# Changing a minibinder against a bacterial four-helix bundle protein

The target is a bacterial four-helix bundle protein.

Target sequence: MITENNSIIYKKCFKFSLEIIDIYRILVYQKKEFIMSKQLLRSGTSIGANLSESFNAQSNKDYVSKLYISLKEASEAHYWLKLLIYSNYIEQEVGNSLIKDISEIIRILSTIIKNNKRNHQ

Starting binder: SVEQLKMLIGILKFLIEAEADAESIEDIVELVEDALEEAEEEGEVSPELAEEAREVIREGKEAVRRLRQ

Predicted complex (target, then binder):
Amino acid sequence: MITENNSIIYKKCFKFSLEIIDIYRILVYQKKEFIMSKQLLRSGTSIGANLSESFNAQSNKDYVSKLYISLKEASEAHYWLKLLIYSNYIEQEVGNSLIKDISEIIRILSTIIKNNKRNHQ
Amino acid sequence: SVEQLKMLIGILKFLIEAEADAESIEDIVELVEDALEEAEEEGEVSPELAEEAREVIREGKEAVRRLRQ
């Protein structure tokens, strides 16, 4: 099921995934960081992937389950970003921009889940 | 559901530990509160899990207060 809100959040997740791929390349090829960067890549790109799977959900329960998985992946990506920023693998200005983007995604996913619970009591 | 509650508890722990923004932590606290209430009304939550949920809710609210100072 695709709604106007799902289209907006999906585009944000896709853009974030591209940003994560870009930072992954810097971490691997310039910073020689190979462990946290993989975790960030997996979690960061999985947000949109799981959100996309929710569009094919067979029930509201399945739909919300996929949203929770996307939210979990977003919280994990946030965690890895913070570690990479605090350990000086990601420069502060770039890191702050990525944190802003993932925080917005977390807020939107939380709102979608909350609204779904109200509408499907 | 119990499974949704467990996942939300984990998410909240991630955000607290990573020092996420107050608004994000507050949003997840509300989701944990709602999931706990629902699970308790259905009688599906163990006392142990309910206590874990309450503890992380308390920690989240405390973190929000500190971040807004």
């Amino acid at each position: 099921m695709i709604t106007e809100n799902n289209s907006i959040i999906y585009k944000k997740c896709f853009k974030f995934s591209l940003e994560i791929i870009d930072i992954y390349r810097i971490l691997v090829y310039q910073k020689k960081e190979f462990i946290m960067s993989k975790q960030l890549l997996r979690s960061g790109t999985s947000i949109g992937a799981n959100l996309s799977e929710s569009f094919n959900a067979q029930s509201n329960k399945d739909y919300v389950s996929k949203l929770y998985i996307s939210l979990k992946e977003a919280s994990e990506a946030h965690y890895w970003l913070k570690l990479l920023i605090y350990s000086n693998y990601i420069e502060q200005e770039v890191g702050n921009s990525l944190i802003k983007d993932i925080s917005e995604i977390i807020r939107i996913l939380s709102t979608i889940i909350k609204n779904n619970k109200r509408n499907h009591q | 559901s119990v499974e949704q509650l467990k996942m939300l508890i984990g998410i909240l722990k991630f955000l607290i530990e990573a020092e996420a923004d107050a608004e994000s932590i507050e949003d997840i606290v509300e989701l944990v509160e709602d999931a706990l209430e629902e699970a308790e009304e259905e009688g599906e939550v163990s006392p142990e899990l309910a206590e874990e949920a309450r503890e992380v809710i308390r920690e989240g609210k405390e973190a929000v207060r500190r971040l807004r100072q």

All structures and changes in binding described here were computed, not measured.

## 1. A18→Y

Binder A18, ending helix 1, packed against target Y79 and K82 and made a backbone hydrogen bond to K82. Tyrosine brought a large predicted loss against the parent (the best design so far, here the starting binder). It kept only the Y79 contact, and binder F14, L15 and D27 also lost contacts. The ring was probably too bulky for this close approach.

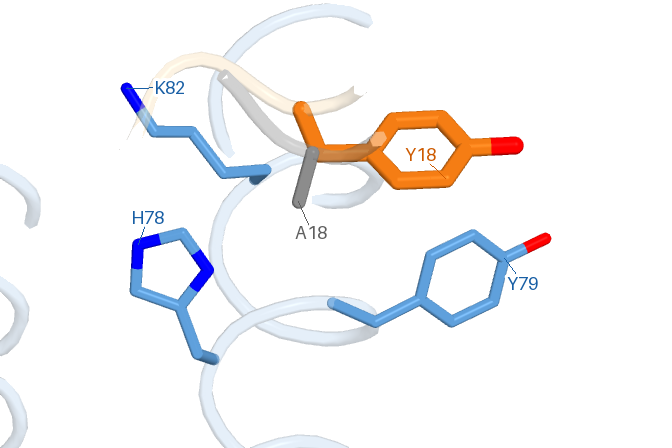
A18→Y by target H78, Y79 and K82, with the old side chain gray, the new one orange and target residues blue. Throughout, dashed lines are the polar contacts of just the one model drawn; the text follows the consensus of the predictions, so the two can differ.

## 2. S24→T + I28→E + E30→Y + E38→S

On binder helix 2, S24 grazed target S103, I106 and R107, I28 packed against L71, and E30 and E38 formed salt bridges with K114 and K117. The predicted loss was large, with no reliable binding pose. Putting charge against a leucine while removing two bridging acids could explain it, though no change was isolated.

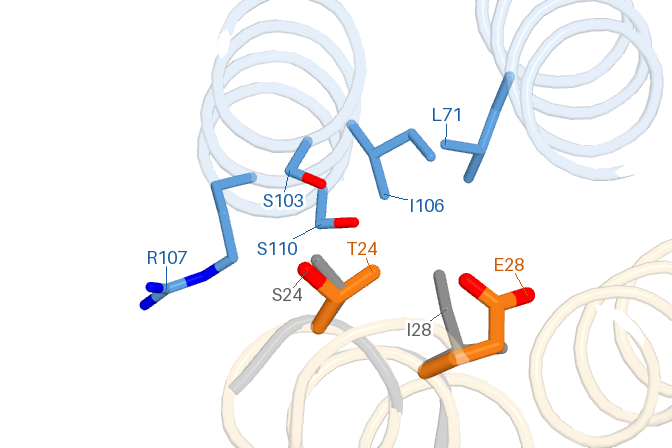
I28→E and S24→T, overlaid on the parent's pose, with target L71, S103, I106, R107 and S110.

## 3. E38→R

Binder E38, on helix 2, paired with target K117. Reversing its charge caused a predicted loss. The arginine lay near the lysine, where repulsion probably outweighed a new salt bridge from binder D34 to K117.

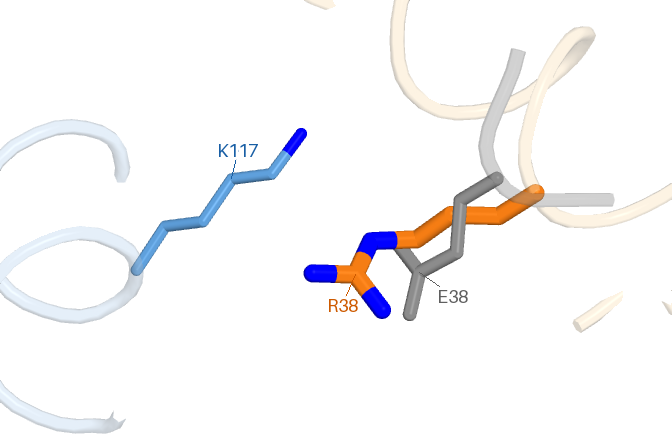
E38→R beside target K117.

## 4. I11→V

Binder I11, midway along helix 1, nestled against target L71, K72 and S75. Valine left predicted binding about the same, and the parent stayed. All three contacts survived, suggesting that isoleucine's extra carbon added little.

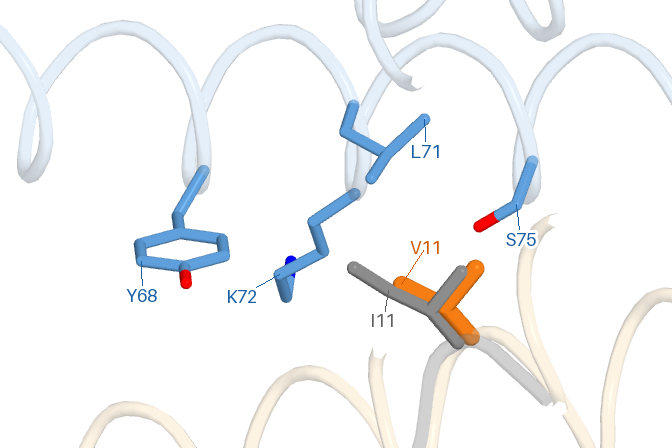
I11→V among target Y68, L71, K72 and S75.

## 5. M7→D

Binder M7, on helix 1, lay across target Y68, I69 and K72. A predicted loss followed. Aspartate formed a salt bridge with K72 but reached neither Y68 nor I69, and binder F14 lost target E76. An ion pair apparently could not replace the hydrophobic cover.

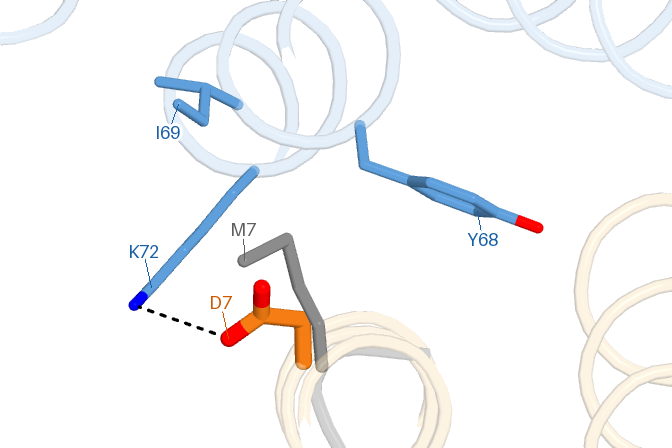
M7→D by target Y68, I69 and K72.

## 6. E38→D

This change shortened the binder acid that paired with target K117. There was no clear predicted gain or loss, so E38 remained. Aspartate kept the salt bridge, suggesting, alongside the arginine result, that charge mattered more than length.

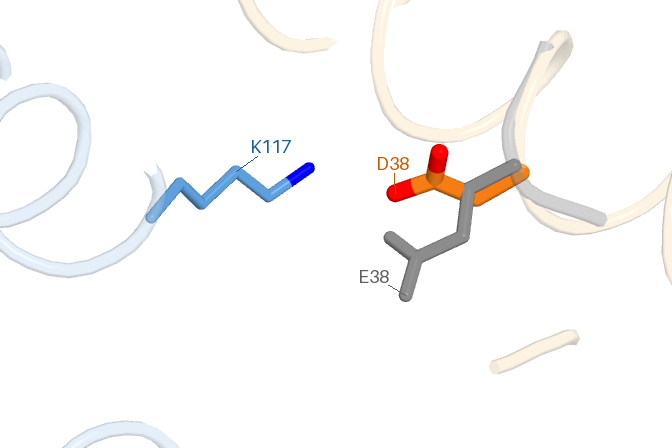
E38→D beside target K117.

## 7. I11→L

Leucine replaced its isomer at the binder position touching target L71, K72 and S75. The result was a large predicted loss, and no dependable pose emerged. Since valine was tolerated, shape was the likely issue: isoleucine and valine branch next to the backbone, whereas leucine branches one carbon farther out.

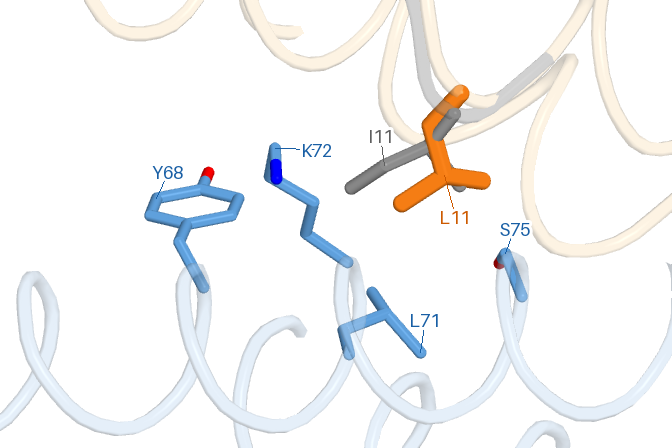
I11→L among target Y68, L71, K72 and S75.

## 8. A18→L + A20→V + E23→A + S24→A

Around the binder's loop, A18 met target Y79 and K82, A20 brushed H78 and K82, E23 packed against R107, and S24 skimmed S103, I106 and R107. This design suffered a large predicted loss and could not be placed with confidence. Crowding at position 18 would fit the tyrosine result, but the other changes may have contributed.

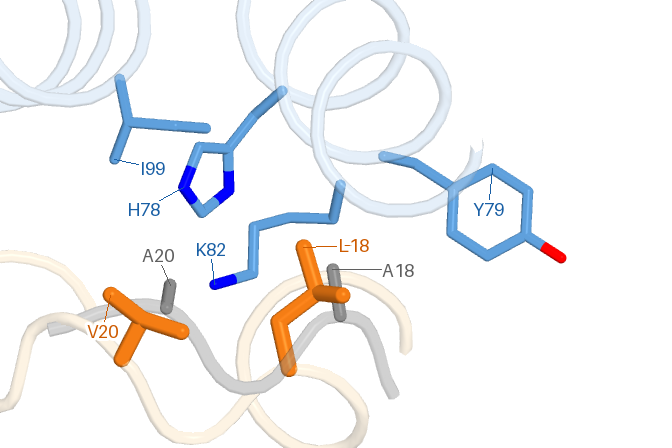
A18→L and A20→V near target H78, Y79, K82 and I99.

## 9. A18→L + E23→D + S24→W + D27→Q

Binder A18 sat against target Y79 and K82. On helix 2, E23 touched R107, S24 lay loosely by I106, and D27 packed against S110 and R107, forming a salt bridge with the latter. The predicted loss was large and the pose uncertain. Enlarging two small residues facing the target may have held the helices away from it.

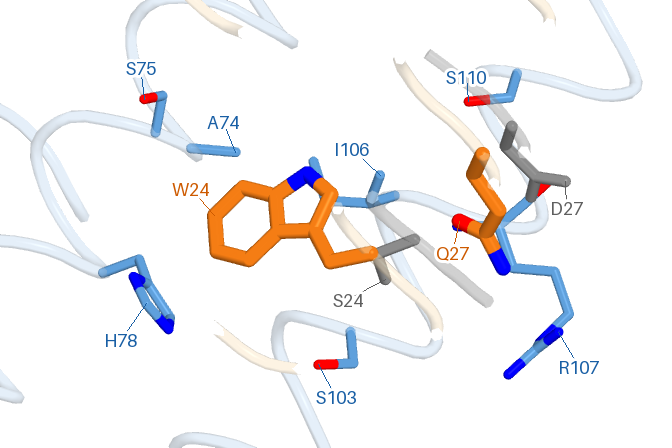
S24→W and D27→Q near target H78, S103, I106, R107 and S110.

## 10. L31→Y

Binder L31, on helix 2, rested on target S110, I113 and K114. Tyrosine produced a large predicted loss. It hydrogen-bonded to the backbone of S110 and K114 and packed against I113, K114 and K117, while binder D27 and D34 gained polar contacts. However, binder loop residues E19 and D21 lost their hydrogen bonds to target K82, Y86 and S103. Accommodating the ring probably shifted the binder at the loop's expense.

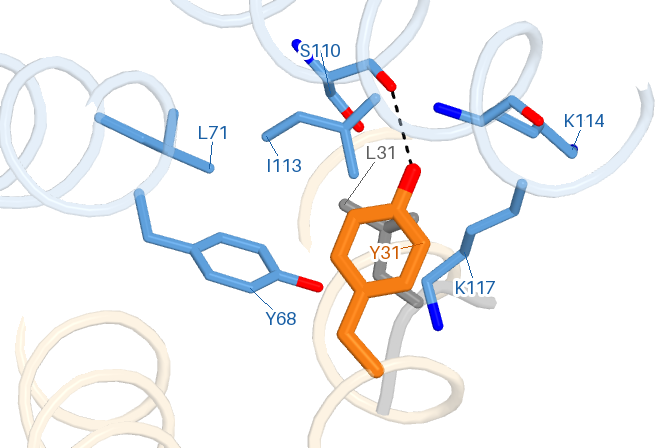
L31→Y by target S110, I113, K114 and K117.

## 11. F14→R

Binder F14, on helix 1, packed against target E76 and Y79. Arginine gave a predicted gain, and this design became the parent. It kept both contacts and added packing and a hydrogen bond with S75, although binder D27 stopped packing against target R107. A long chain with a polar tip probably suited this partly polar patch better than a phenyl ring.

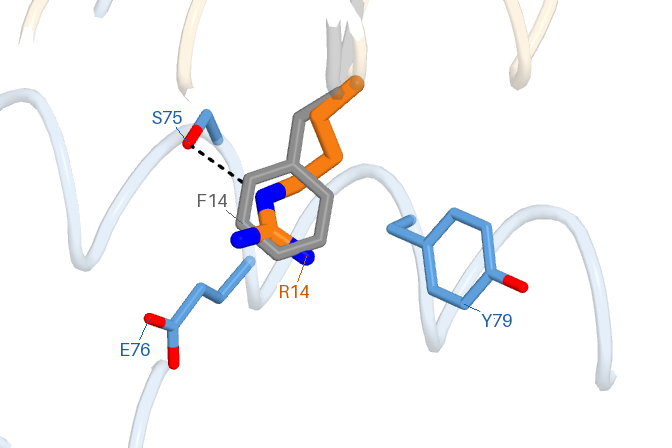
F14→R by target S75, E76 and Y79.

## 12. M7→N + L15→F + I28→Q + E38→R

Binder M7 covered target Y68, I69 and K72, L15 touched S75 and H78, I28 met L71, and E38 paired with K117. Together the changes brought a large predicted loss, without a trustworthy pose. E38→R had already been unfavorable alone, and making two hydrophobic contacts polar plausibly added to the cost.

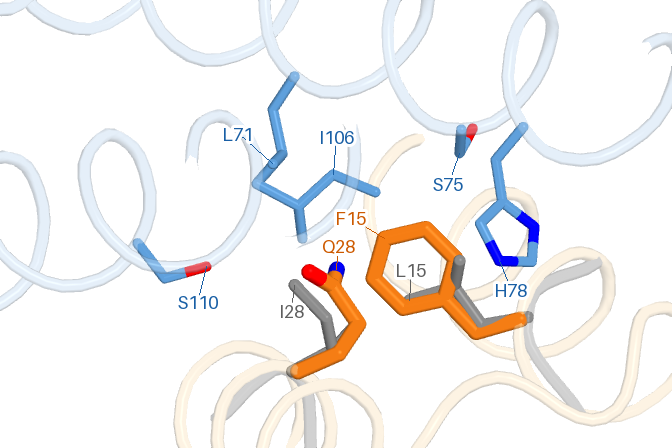
L15→F and I28→Q, overlaid on the parent's pose, with target L71, S75, H78, I106 and S110.

## 13. M7→F + D27→A + A35→G + E41→R

Binder M7 packed against target Y68, I69 and K72. On helix 2, D27 touched S110 and now paired with K114, A35 grazed K117, and E41 had no lasting contact. The combination ended in a predicted loss. F7 kept methionine's partners, but A27 gave up the salt bridge, and binder L15 and E30 lost packing against target S75 and K114. Binder D21 gained a salt bridge with target R107. These contacts did not single out a cause.

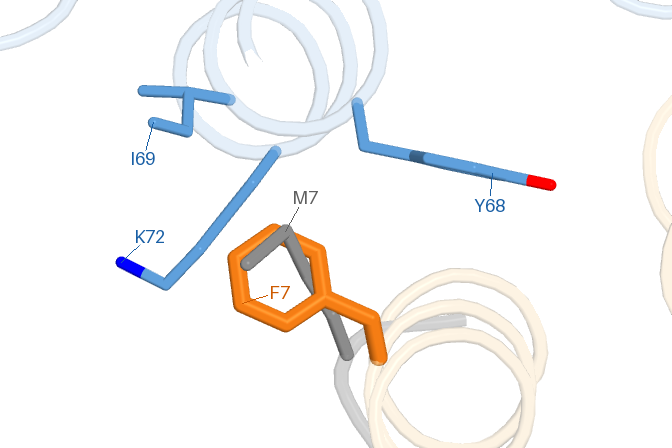
M7→F by target Y68, I69 and K72.

## 14. S24→T + D27→A + E30→D + A35→G

Along binder helix 2, S24 lightly touched target S103, I106 and R107, D27 met S110, both D27 and E30 paired with K114, and A35 brushed K117. This set yielded a predicted gain and became the parent, with R14 retained.

T24 packed against target I106 and hydrogen-bonded to R107, and D30 kept the K114 bridge, while A27 and G35 made only glancing contact. Binder I28 reached target I106, binder D21 traded its S103 hydrogen bond for an R107 salt bridge, and binder L15 lost S75. Threonine's methyl and hydroxyl plausibly suited the neighboring isoleucine and arginine, but no change could be credited alone.

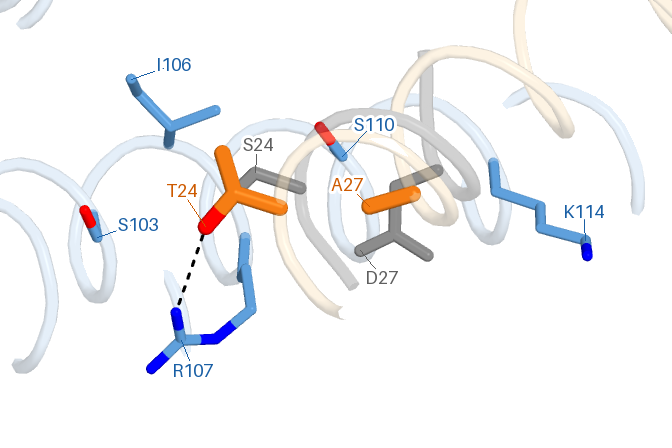
S24→T and D27→A by target S103, I106, R107, S110 and K114.

## 15. I11→E + E19→N + D30→E + L31→E

Binder I11 and L31 packed around target L71 and I113, respectively, E19 in the loop hydrogen-bonded to K82 and Y86, and D30 paired with K114. A large predicted loss resulted, and no convincing pose was found. The likeliest cause was placing acids at two hydrophobic contacts, since burying charge is costly.

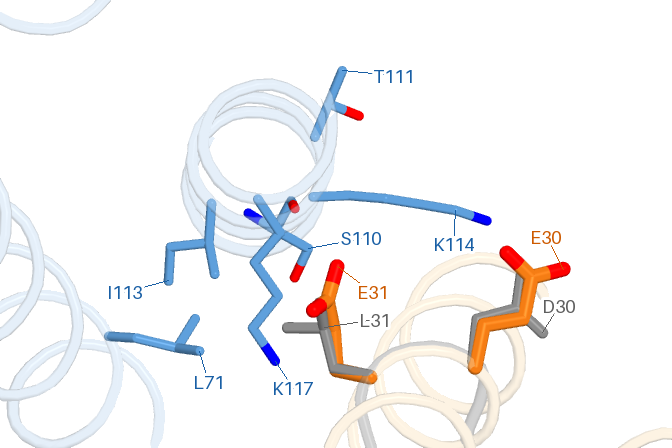
L31→E and D30→E, overlaid on the parent's pose, with target L71, S110, I113, K114 and K117.

## 16. L8→F

Binder L8, on helix 1, leaned on target Y68. With phenylalanine came a predicted loss. The ring still touched Y68, but binder L31 lost target I113, so the added bulk may have disturbed the neighboring helix's fit.

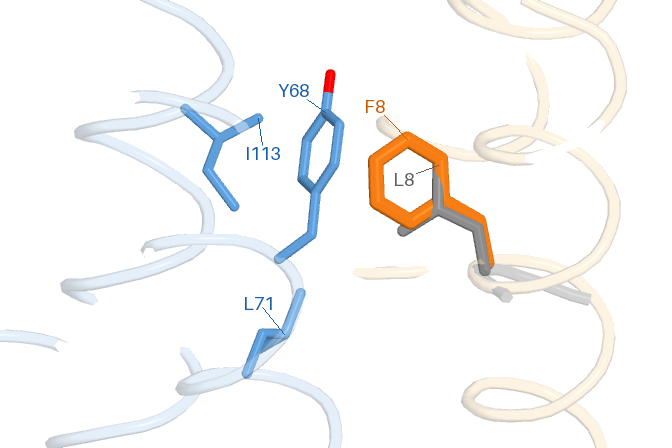
L8→F near target Y68, L71 and I113.

## 17. A27→N

Binder A27, on helix 2, only skimmed target R107 and S110. Predicted binding was essentially unchanged, and alanine stayed. Asparagine hydrogen-bonded to S110, and binder E23 gained packing and a salt bridge with target R107. Such polar contacts may merely have replaced interactions with water.

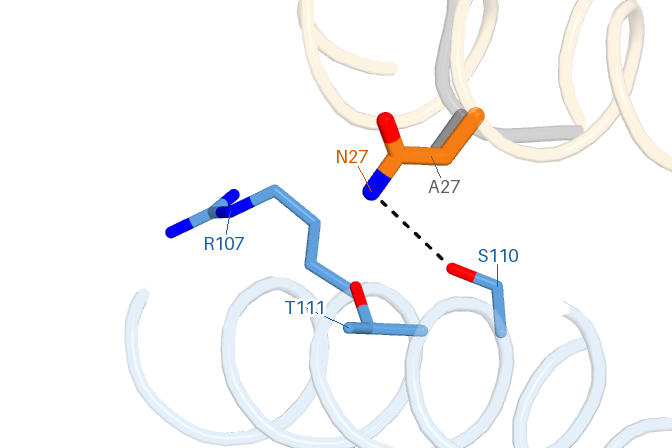
A27→N by target R107, S110 and T111.

## What this target wants from a binder

Design 14 was the best overall, carrying F14→R + S24→T + D27→A + E30→D + A35→G. It showed a large predicted gain over the starting binder, with a confidently modelled interface.

Final binder: SVEQLKMLIGILKRLIEAEADAETIEAIVDLVEDGLEEAEEEGEVSPELAEEAREVIREGKEAVRRLRQ

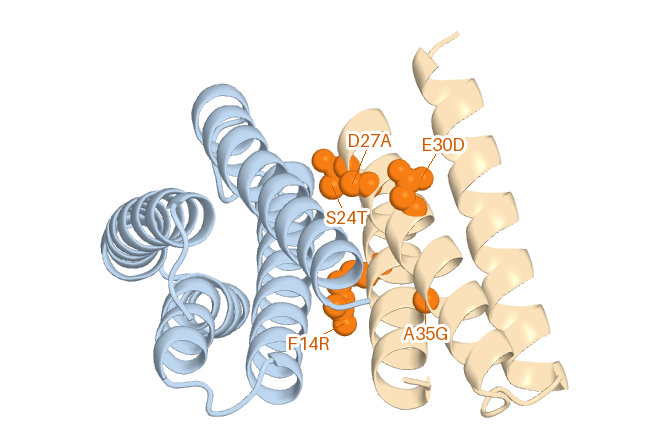
The final complex, with the target pale blue, the binder pale orange and side chains that differ from the start as orange spheres.

The predictions favor a closely fitted hydrophobic center: binder M7 and L8 against target Y68, isoleucine or valine at 11 against L71, L15 against H78, and I28 and L31 against I106 and I113. They also favor a small residue at binder position 18, close to target Y79 and K82.

Around that center, they favor arginine at binder position 14, reaching target S75, and acids at 21, 30 and 38 facing target R107, K114 and K117, with E19 hydrogen-bonding to K82 and Y86. Threonine at 24 fitted between target I106 and R107, though its benefit was never isolated. Position 27 accepted alanine or asparagine.

The predictions argue against aromatic rings at binder positions 8, 18 and 31, leucine at 11, aspartate at 7 and positive charge at 38. New hydrogen bonds or salt bridges did not ensure a predicted gain, especially when contacts elsewhere were lost.